Changing an antibody Fv against CutA, residue by residue

The surface this antibody Fv covers on the divalent-cation tolerance protein CutA consists of two helices, a short loop following the first, and the C-terminal tail. It is rich in glutamate and arginine, with small hydrophobic patches between the charges.

Target sequence: MPDRPVLIMVTTGGRDDAERLGEALVVERLAACCSVVPSVHSFYYWDGQLKREHEALLLVKTVESRSEAVQEYVRSHHDYELPEILQIAVEGGSPAYLKWLEDQVSQRMR

Starting Fv: VH: QVQLVQSGAEVKKPGASVKVSCKASGYNANDLLIHWVRQAPGQGLEYMGWILVSSGWTNYAQKFQGRVTMTRDTSISTVYMEVRRLRSDDTAVYYCATISLDIDVWGQGTLVTVSS VL: DIVMTQSPSSLSASVGDRVTITCRASQNVYNFLHWYQHEPGKAPKLLIYAADNLEGGVTSRFSGSGSGTDFTLTISTLQPEDFATYYCLQSLSFPLTFGGGTKVDIK

Computed backbone of the complex, before any changes:
């Protein structure tokens, strides 16, 4: 019955994008908390070329039932060709924190 | 609790610009995401975009990209929406609103009339 | 953009009638679908949020149902103050998009 906690990792083009998106997700109650790692270096092949990018990482703490909605929100609020979004199941954590997390993303807080 | 109060009606000529203000009052007025919506006479509601008051981050619907600018002044909890190069089909009532699962509050609307 | 197809575009009804308005989204919007009542000269008024939740202070004659792509607003017993235009709104995918509206007129 409890909605399972998940962590959604979103890579953005820079710190400002991660911060803006993270704040918006919390304001819209799609996430309980968003944390930003402001600088990451990404290496990958794209169109046959090795890319070296300075990016940021947005960590979205939410519940599984919100996961697909979070992914659509990110896609539609950011101009990405291939959104770098990964979902990780949260296998456990402090009970009080996990309870708080679920409560923050319940349907209406009124 | 939260209230949004907009500036008064405006009459403009084609080619001019208009800047509508929306003052937020109440608890955490600078933590809002403010949407802008308009309605031309005889038409439905049309979404324009939003501004996150705290950061000034904006997102504009494609139709308005390049002609609309939203800004804010957190010292007076006010956002502004400016439409440039006005045309007669920009005549509408413009609304600011909080459209969220937490709170749904709308300004009273601002009539902008564009006529030769 | 997610297209919200609202039907009917208008209807005529009598006080006491049961009125049903539908809204179809071009993609899944989950429960991020809201219903507004709009009278000329006034700001839109939220009736139903997140598909089926009645906004505080709104009469229980209004109800919402549906999820995903197909949504319905129902007015159980139409009253004189309910003659207005109704809009659905999806709030998940940017840009937010309204349905085309349903004007409810007195017969």
């Amino acid at each position: 019955m409890p909605d399972r906690p998940v962590l959604i990792m979103v890579t953005t083009g820079g710190r400002d994008d991660a911060e803006r998106l993270g704040e918006a997700l919390v304001v819209e109650r799609l996430a309980a908390c968003c944390s930003v790692v402001p600088s990451v270096h990404s290496f990958y092949y794209w169109d046959g070329q090795l890319k070296r990018e300075h990016e940021a990482l947005l960590l979205v703490k939410t519940v599984e039932s919100r996961s697909e909605a979070v992914q659509e929100y990110v896609r539609s609020h950011h101009d990405y060709e291939l959104p770098e979004i990964l979902q990780i199941a949260v296998e456990g954590g402090s009970p009080a924190y996990l309870k708080w997390l679920e409560d923050q993303v319940s349907q209406r807080m009124r | 609790q939260v209230q949004l109060v907009q500036s008064g009606a405006e009459v403009k000529k084609p080619g001019a610009s208009v800047k509508v203000s929306c003052k937020a009052s109440g608890y955490n007025a600078n933590d809002l995401l403010i949407h802008w919506v308009r309605q031309a006479p005889g038409q439905g509601l049309e979404y324009m975009g939003w501004i996150l008051v705290s950061s000034g981050w904006t997102n504009y619907a494609q139709k308005f990209q390049g002609r609309v600018t939203m800004t804010r002044d957190t010292s007076i909890s006010t956002v502004y929406m400016e439409v440039r190069r006005l045309r007669s089909d920009d005549t509408a009532v413009y609304y600011c609103a909080t459209i969220s699962l937490d709170i749904d509050v709308w300004g009273q609307g601002t009539l902008v009339t564009v006529s030769s | 953009d997610i297209v919200m197809t609202q039907s009917p575009s208008s209807l005529s009804a009598s006080v006491g009638d049961r009125v049903t308005i539908t809204c179809r989204a071009s993609q899944n919007v989950y429960n991020f679908l809201h219903w507004y009542q709009h009278e000329p000269g006034k700001a839109p008024k939220l009736l139903i949020y997140a598909a089926d939740n009645l906004e505080g202070g709104v009469t229980s004659r209004f109800s919402g149902s549906g999820s995903g792509t197909d949504f319905t607003l129902t007015i159980s017993t139409l009253q004189p103050e309910d003659f207005a235009t109704y809009y659905c709104l999806q709030s998940l995918s940017f840009p937010l998009t309204f349905g085309g509206g349903t004007k409810v007129d007195i017969k």

Binder residues carry H: for the heavy chain or L: for the light chain, and target residues have no prefix. Numbering is sequential along each chain. All structures and effects here are computed predictions, and none has been checked by experiment.

Round 1 makes H:L52M, L:Y49E and L:S93L in the starting design, our first reference, and is expected to hurt badly. In the reference, H:Leu52 rests on Glu23, L:Tyr49 lies against Arg108, and L:Ser93 hydrogen-bonds to Glu72. A leucine side chain cannot make that bond, but the variant has no reliable placement, so the cause stays open.

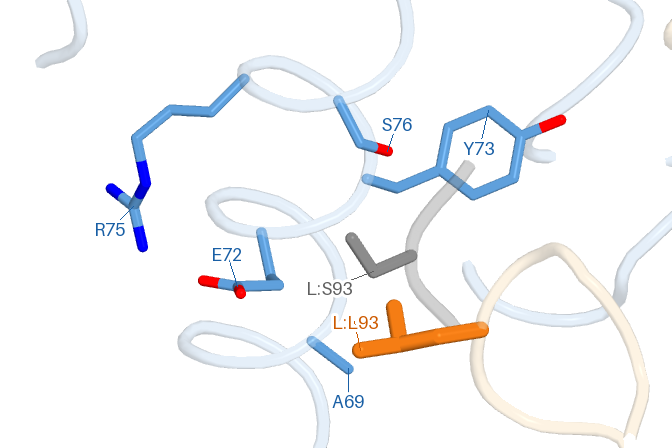
L:S93L near Glu72 and Ser76, with the old side chain gray, the new one orange and target residues blue. These views use one predicted model apiece and draw its polar contacts as dashes; the description keeps to bonds found in a majority of the models.

Round 2 tries H:L33F, L:Y30F and L:L92Q, which are also expected to hurt a great deal. H:Leu33 originally grazes Ala24, Val27 and Glu28, L:Tyr30 hydrogen-bonds to Glu68, and L:Leu92 covers Ala69 and Glu72. The new contacts are uncertain, though a ring might crowd the first helix and glutamine may suit Ala69 poorly.

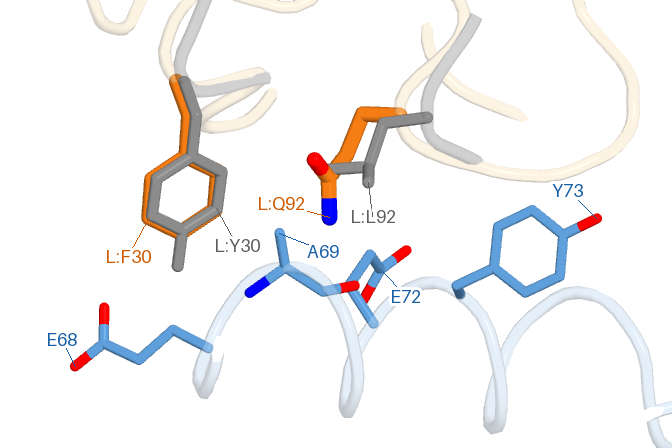
L:L92Q and L:Y30F, overlaid on the reference pose, beside Glu68, Ala69 and Glu72.

In round 3, L:S93N with L:F94N is expected to hurt. These replace the serine bonded to Glu72 and a ring lying against Ser76 and His77. The variant cannot be placed with confidence, but asparagine plausibly offers too little nonpolar surface to replace that ring.

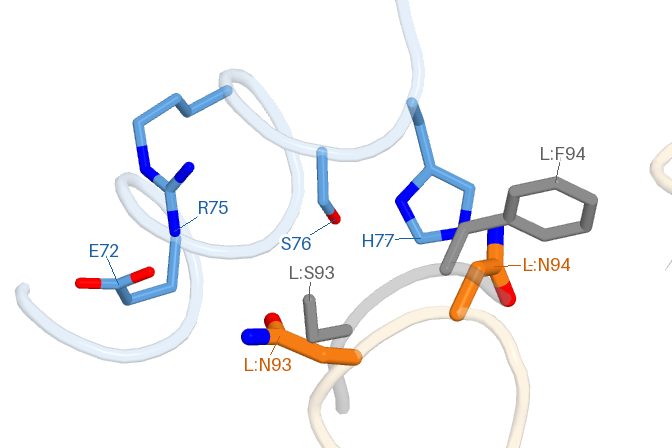
L:S93N and L:F94N with Glu72, Ser76 and His77.

Round 4 combines H:S100G, L:N53K and L:F94M and is expected to make little difference, so the reference stays. L:Met94 keeps the packing against Ser76 and His77 and the backbone hydrogen bond to Ser76, suggesting that this position need not be aromatic. H:Gly100 and L:Lys53 only skim Glu28 and Gln107 respectively, much as their predecessors do.

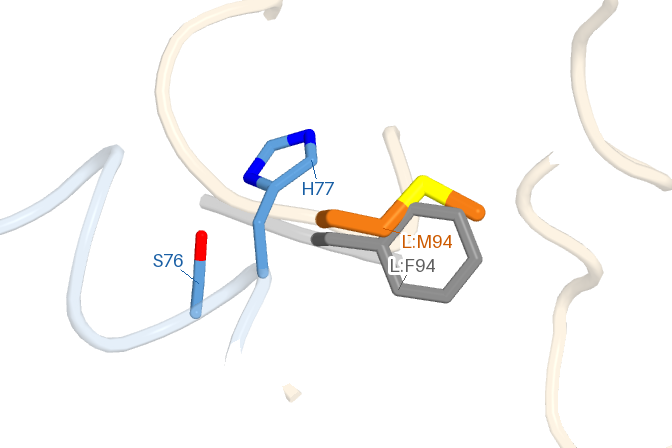
L:F94M beside Ser76 and His77.

Round 5 pairs H:L101Y with L:E55F, a combination expected to hurt severely. H:Leu101 lightly touches Glu28 and the tail, while L:Glu55 forms a salt bridge with Arg110. Phenylalanine removes that charge pairing and tyrosine may be too bulky, but there is no dependable pose to check either idea.

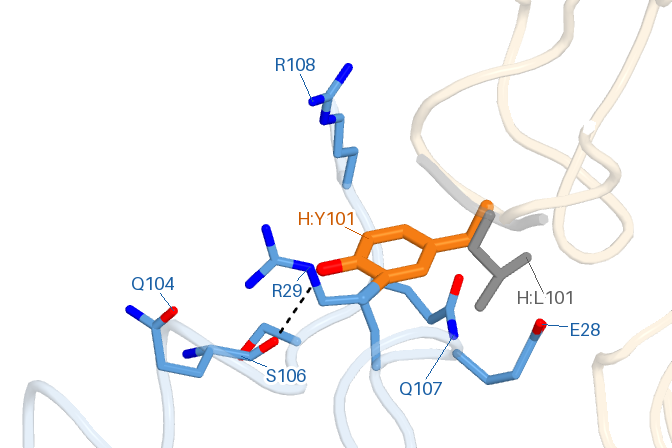
H:L101Y among Glu28, Arg29, Gln107 and Arg108.

The changes in round 6, H:L101R, L:N31D and L:F32K, are expected to hurt heavily too. The first two positions have only glancing contacts in the reference, whereas L:Phe32 sits on Leu30 and Ala69. The new arrangement is unresolved. Putting charge on that nonpolar patch could be costly, as could adding arginine near an already positive tail.

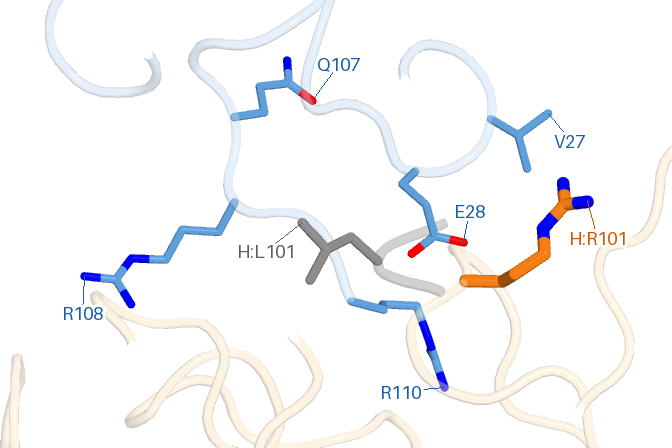
H:L101R near Glu28, Arg108 and Arg110.

Round 7 introduces H:W57D and H:I103D and is expected to hurt greatly. H:Trp57 spreads over Arg20 and Leu21, and H:Ile103 just reaches Arg108 and Arg110. Aspartate near arginine sounds attractive, yet no convincing complex emerges, perhaps because a small charged group cannot replace tryptophan's broad face.

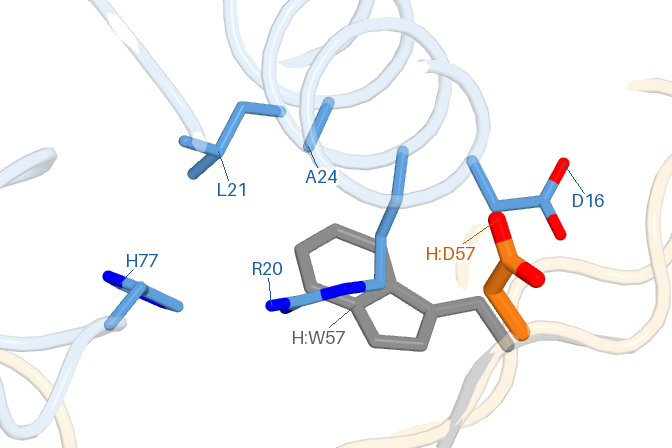
H:W57D with Arg20, Leu21 and His77.

Round 8 brings H:L33I and L:N53T, which are expected to help, and both enter the reference. Where leucine only brushes Ala24, Val27 and Glu28, H:Ile33 settles against them. L:Thr53 gives up a faint contact with Gln107. Branching closer to the backbone seems to fit this helix well, although the two changes are not tested separately.

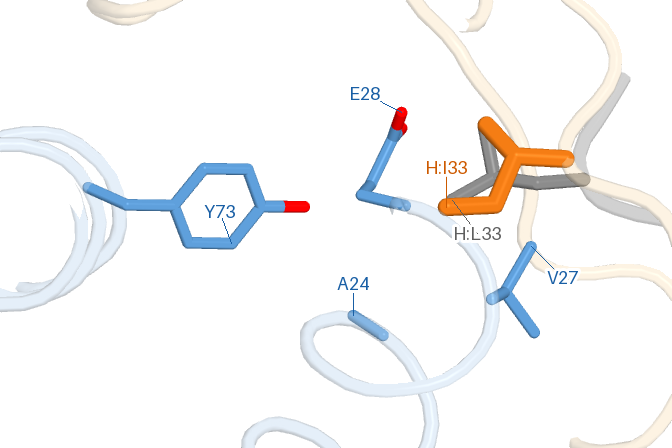
H:L33I beside Ala24, Val27 and Glu28.

Round 9 adds H:H35N, H:W57Y and L:F94Q to that reference, and the set is expected to hurt sharply. H:His35 has only a marginal contact with Glu28, but the other changes shrink the ring over Arg20 and Leu21 and remove the one at Ser76 and His77. Lost packing is a reasonable guess, given no trustworthy pose.

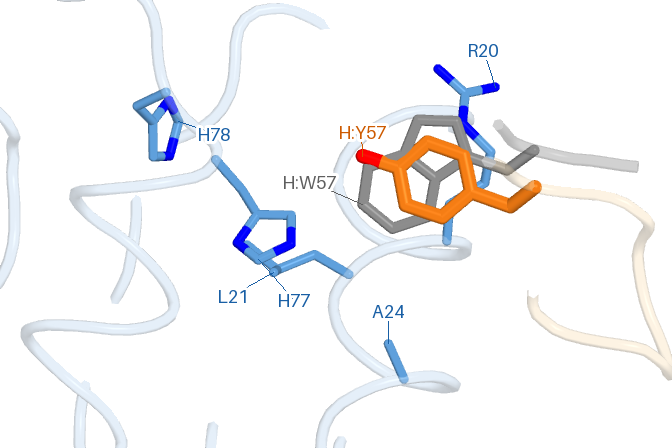
H:W57Y near Arg20, Leu21 and His77.

With H:D31M and H:D104W, round 10 is expected to hurt by a wide margin. H:Asp31 scarcely reaches Val27, and the same goes for H:Asp104 and Arg110. The variant's placement is uncertain, and these slight contacts do not explain the result.

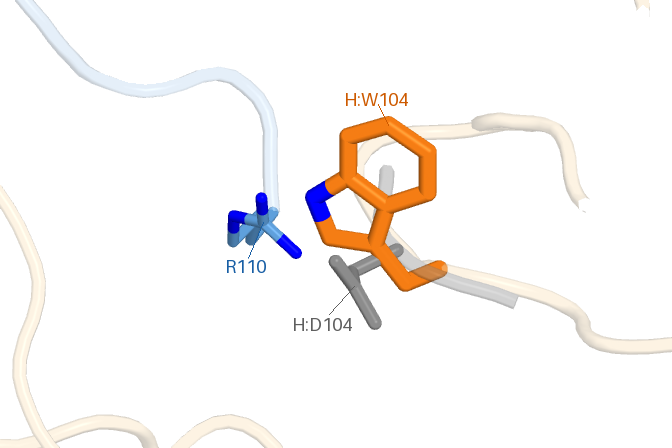
H:D104W, overlaid on the reference pose, next to Arg110.

Round 11 uses H:L52F and L:S93V, together expected to hurt badly. The leucine on Glu23 becomes bulkier, and the hydroxyl bonded to Glu72 disappears. No firm pose results. Every replacement of L:Ser93 so far accompanies a setback, hinting that a small hydrogen-bond donor fits there, though other changes always come along.

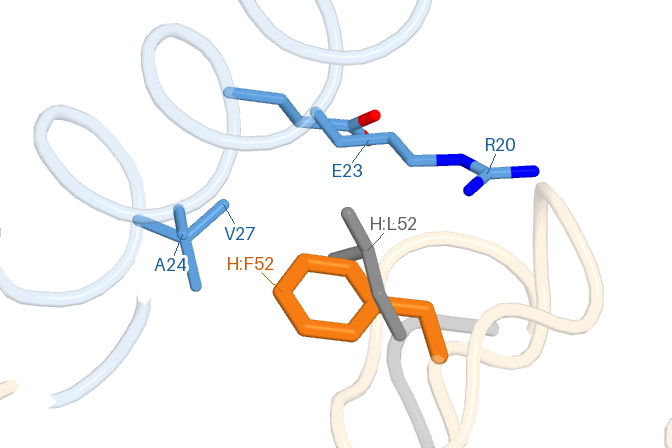
H:L52F among Arg20, Glu23, Ala24 and Val27.

In round 12, L:Y30I and L:L92V are expected to help, and both are carried forward. L:Ile30 loses tyrosine's hydrogen bond to Glu68 but lies against both Glu68 and Ala69, while L:Asn28 now bonds to Glu68. L:Val92 retains leucine's contacts with Ala69 and Glu72. Compact branched side chains may let these loops sit more comfortably on the second helix.

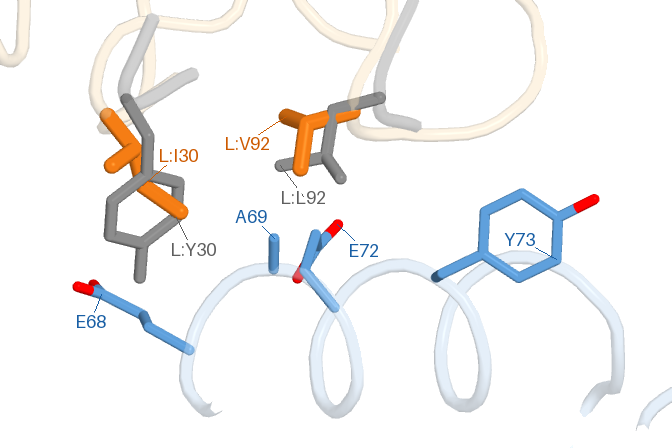
L:L92V and L:Y30I with Glu68, Ala69 and Glu72.

Round 13 makes H:W50Q, H:D102F and L:S91N. The trio is expected to help and joins the reference. H:Asp102 has a salt bridge to Arg29 and a backbone hydrogen bond with Arg110. H:Phe102 instead nestles against Arg29, Gln107, Arg108 and Met109, bonding backbone to backbone with Met109. Nearby, H:Leu101 gains packing with Arg66, and H:Ile103 with Met109.

Meanwhile H:Gln50 keeps tryptophan's hydrogen bond to His77 without its packing, and position L:91 has no stable target contact before or after. Arginine and glutamine have carbon stretches that a ring can rest on, so broader packing may outweigh the lost salt bridge, but no single change can be credited.

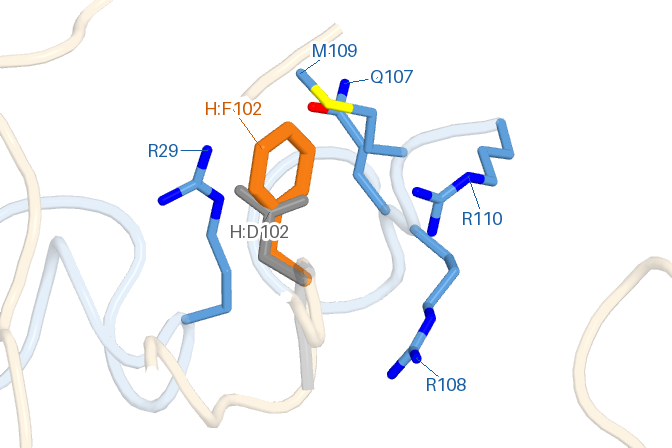
H:D102F among Arg29, Gln107, Arg108 and Met109.

Round 14 installs H:L52W, L:Y49W and L:F94W, which are expected to hurt. H:Trp52 trades leucine's contact with Glu23 for Arg20, Leu21, Ala24 and His77, while both light-chain tryptophans keep the existing partners. H:Leu101 gains Arg29, but H:Ile33 loses Val27. The extra bulk may disturb the fit even as it reaches more of the target.

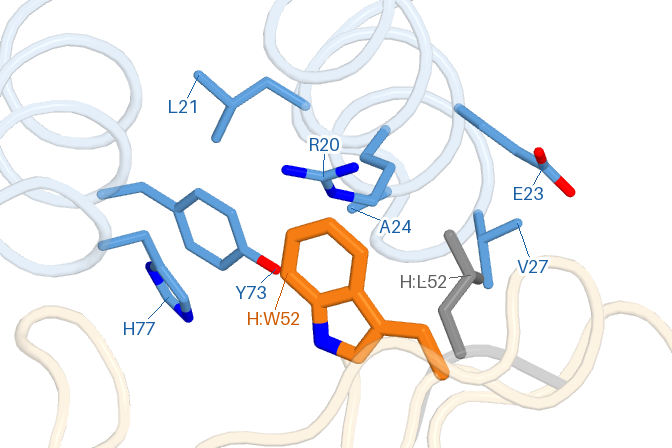
H:L52W with Arg20, Leu21, Glu23, Ala24 and His77.

In round 15, H:S100G, L:V92L and L:F94D are expected to hurt greatly. H:Gly100 keeps the backbone bond to Arg108 but loses the packing that serine now has with Glu28. L:Leu92 touches the same residues as valine. L:Asp94 contacts and hydrogen-bonds to His77, yet loses both the packing and the backbone bond at Ser76. This fits a preference for a nonpolar residue there, without isolating it.

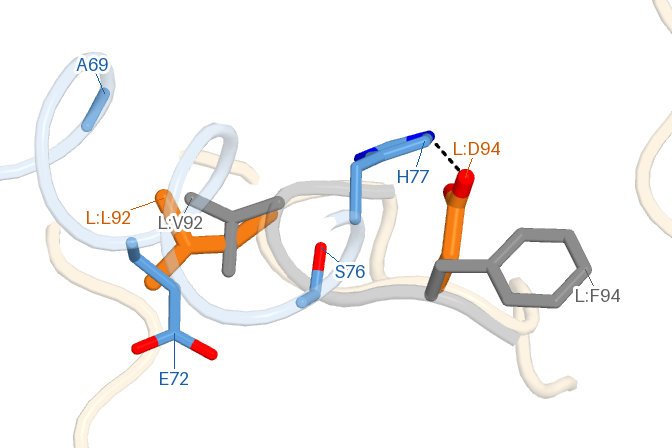
L:V92L and L:F94D beside Ala69, Glu72, Ser76 and His77.

The best design is the one from round 13, carrying H:L33I, H:W50Q, H:D102F, L:Y30I, L:N53T, L:S91N and L:L92V. It is predicted to be far better than the start, with a confidently modelled interface.

Final Fv: VH: QVQLVQSGAEVKKPGASVKVSCKASGYNANDLIIHWVRQAPGQGLEYMGQILVSSGWTNYAQKFQGRVTMTRDTSISTVYMEVRRLRSDDTAVYYCATISLFIDVWGQGTLVTVSS VL: DIVMTQSPSSLSASVGDRVTITCRASQNVINFLHWYQHEPGKAPKLLIYAADTLEGGVTSRFSGSGSGTDFTLTISTLQPEDFATYYCLQNVSFPLTFGGGTKVDIK

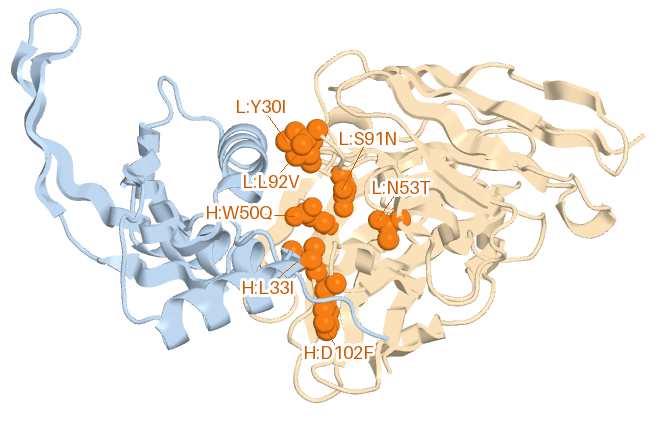
The whole final complex, with CutA pale blue, the Fv pale orange and side chains that differ from the start as orange spheres.

On CutA's first helix, the predictions favor branched H:Ile33 over Ala24, Val27 and Glu28, broad H:Trp57 over Arg20 and Leu21, and medium-sized H:Leu52 with the H:Ser54 hydroxyl at Glu23. On the second, they favor compact L:Ile30 and L:Val92 with aromatic L:Phe32 around Ala69, and phenylalanine or perhaps methionine at L:94. Hydrogen bonds from L:Asn28 to Glu68, L:Ser93 to Glu72 and H:Gln50 to His77 accompany that packing. At the tail, they favor a hydrophobic stretch of H:Leu101, H:Phe102 and H:Ile103, with L:Tyr49 and acidic L:Glu55 meeting Arg108.

The things to avoid, all inferred from grouped changes, are polar or charged replacements at L:32, L:94 and H:57, large rings at H:33, H:52 and H:101, and loss of L:Ser93 or L:Glu55. Despite its many charges, this surface is predicted to prefer well-fitted nonpolar side chains supported by well-placed polar ones.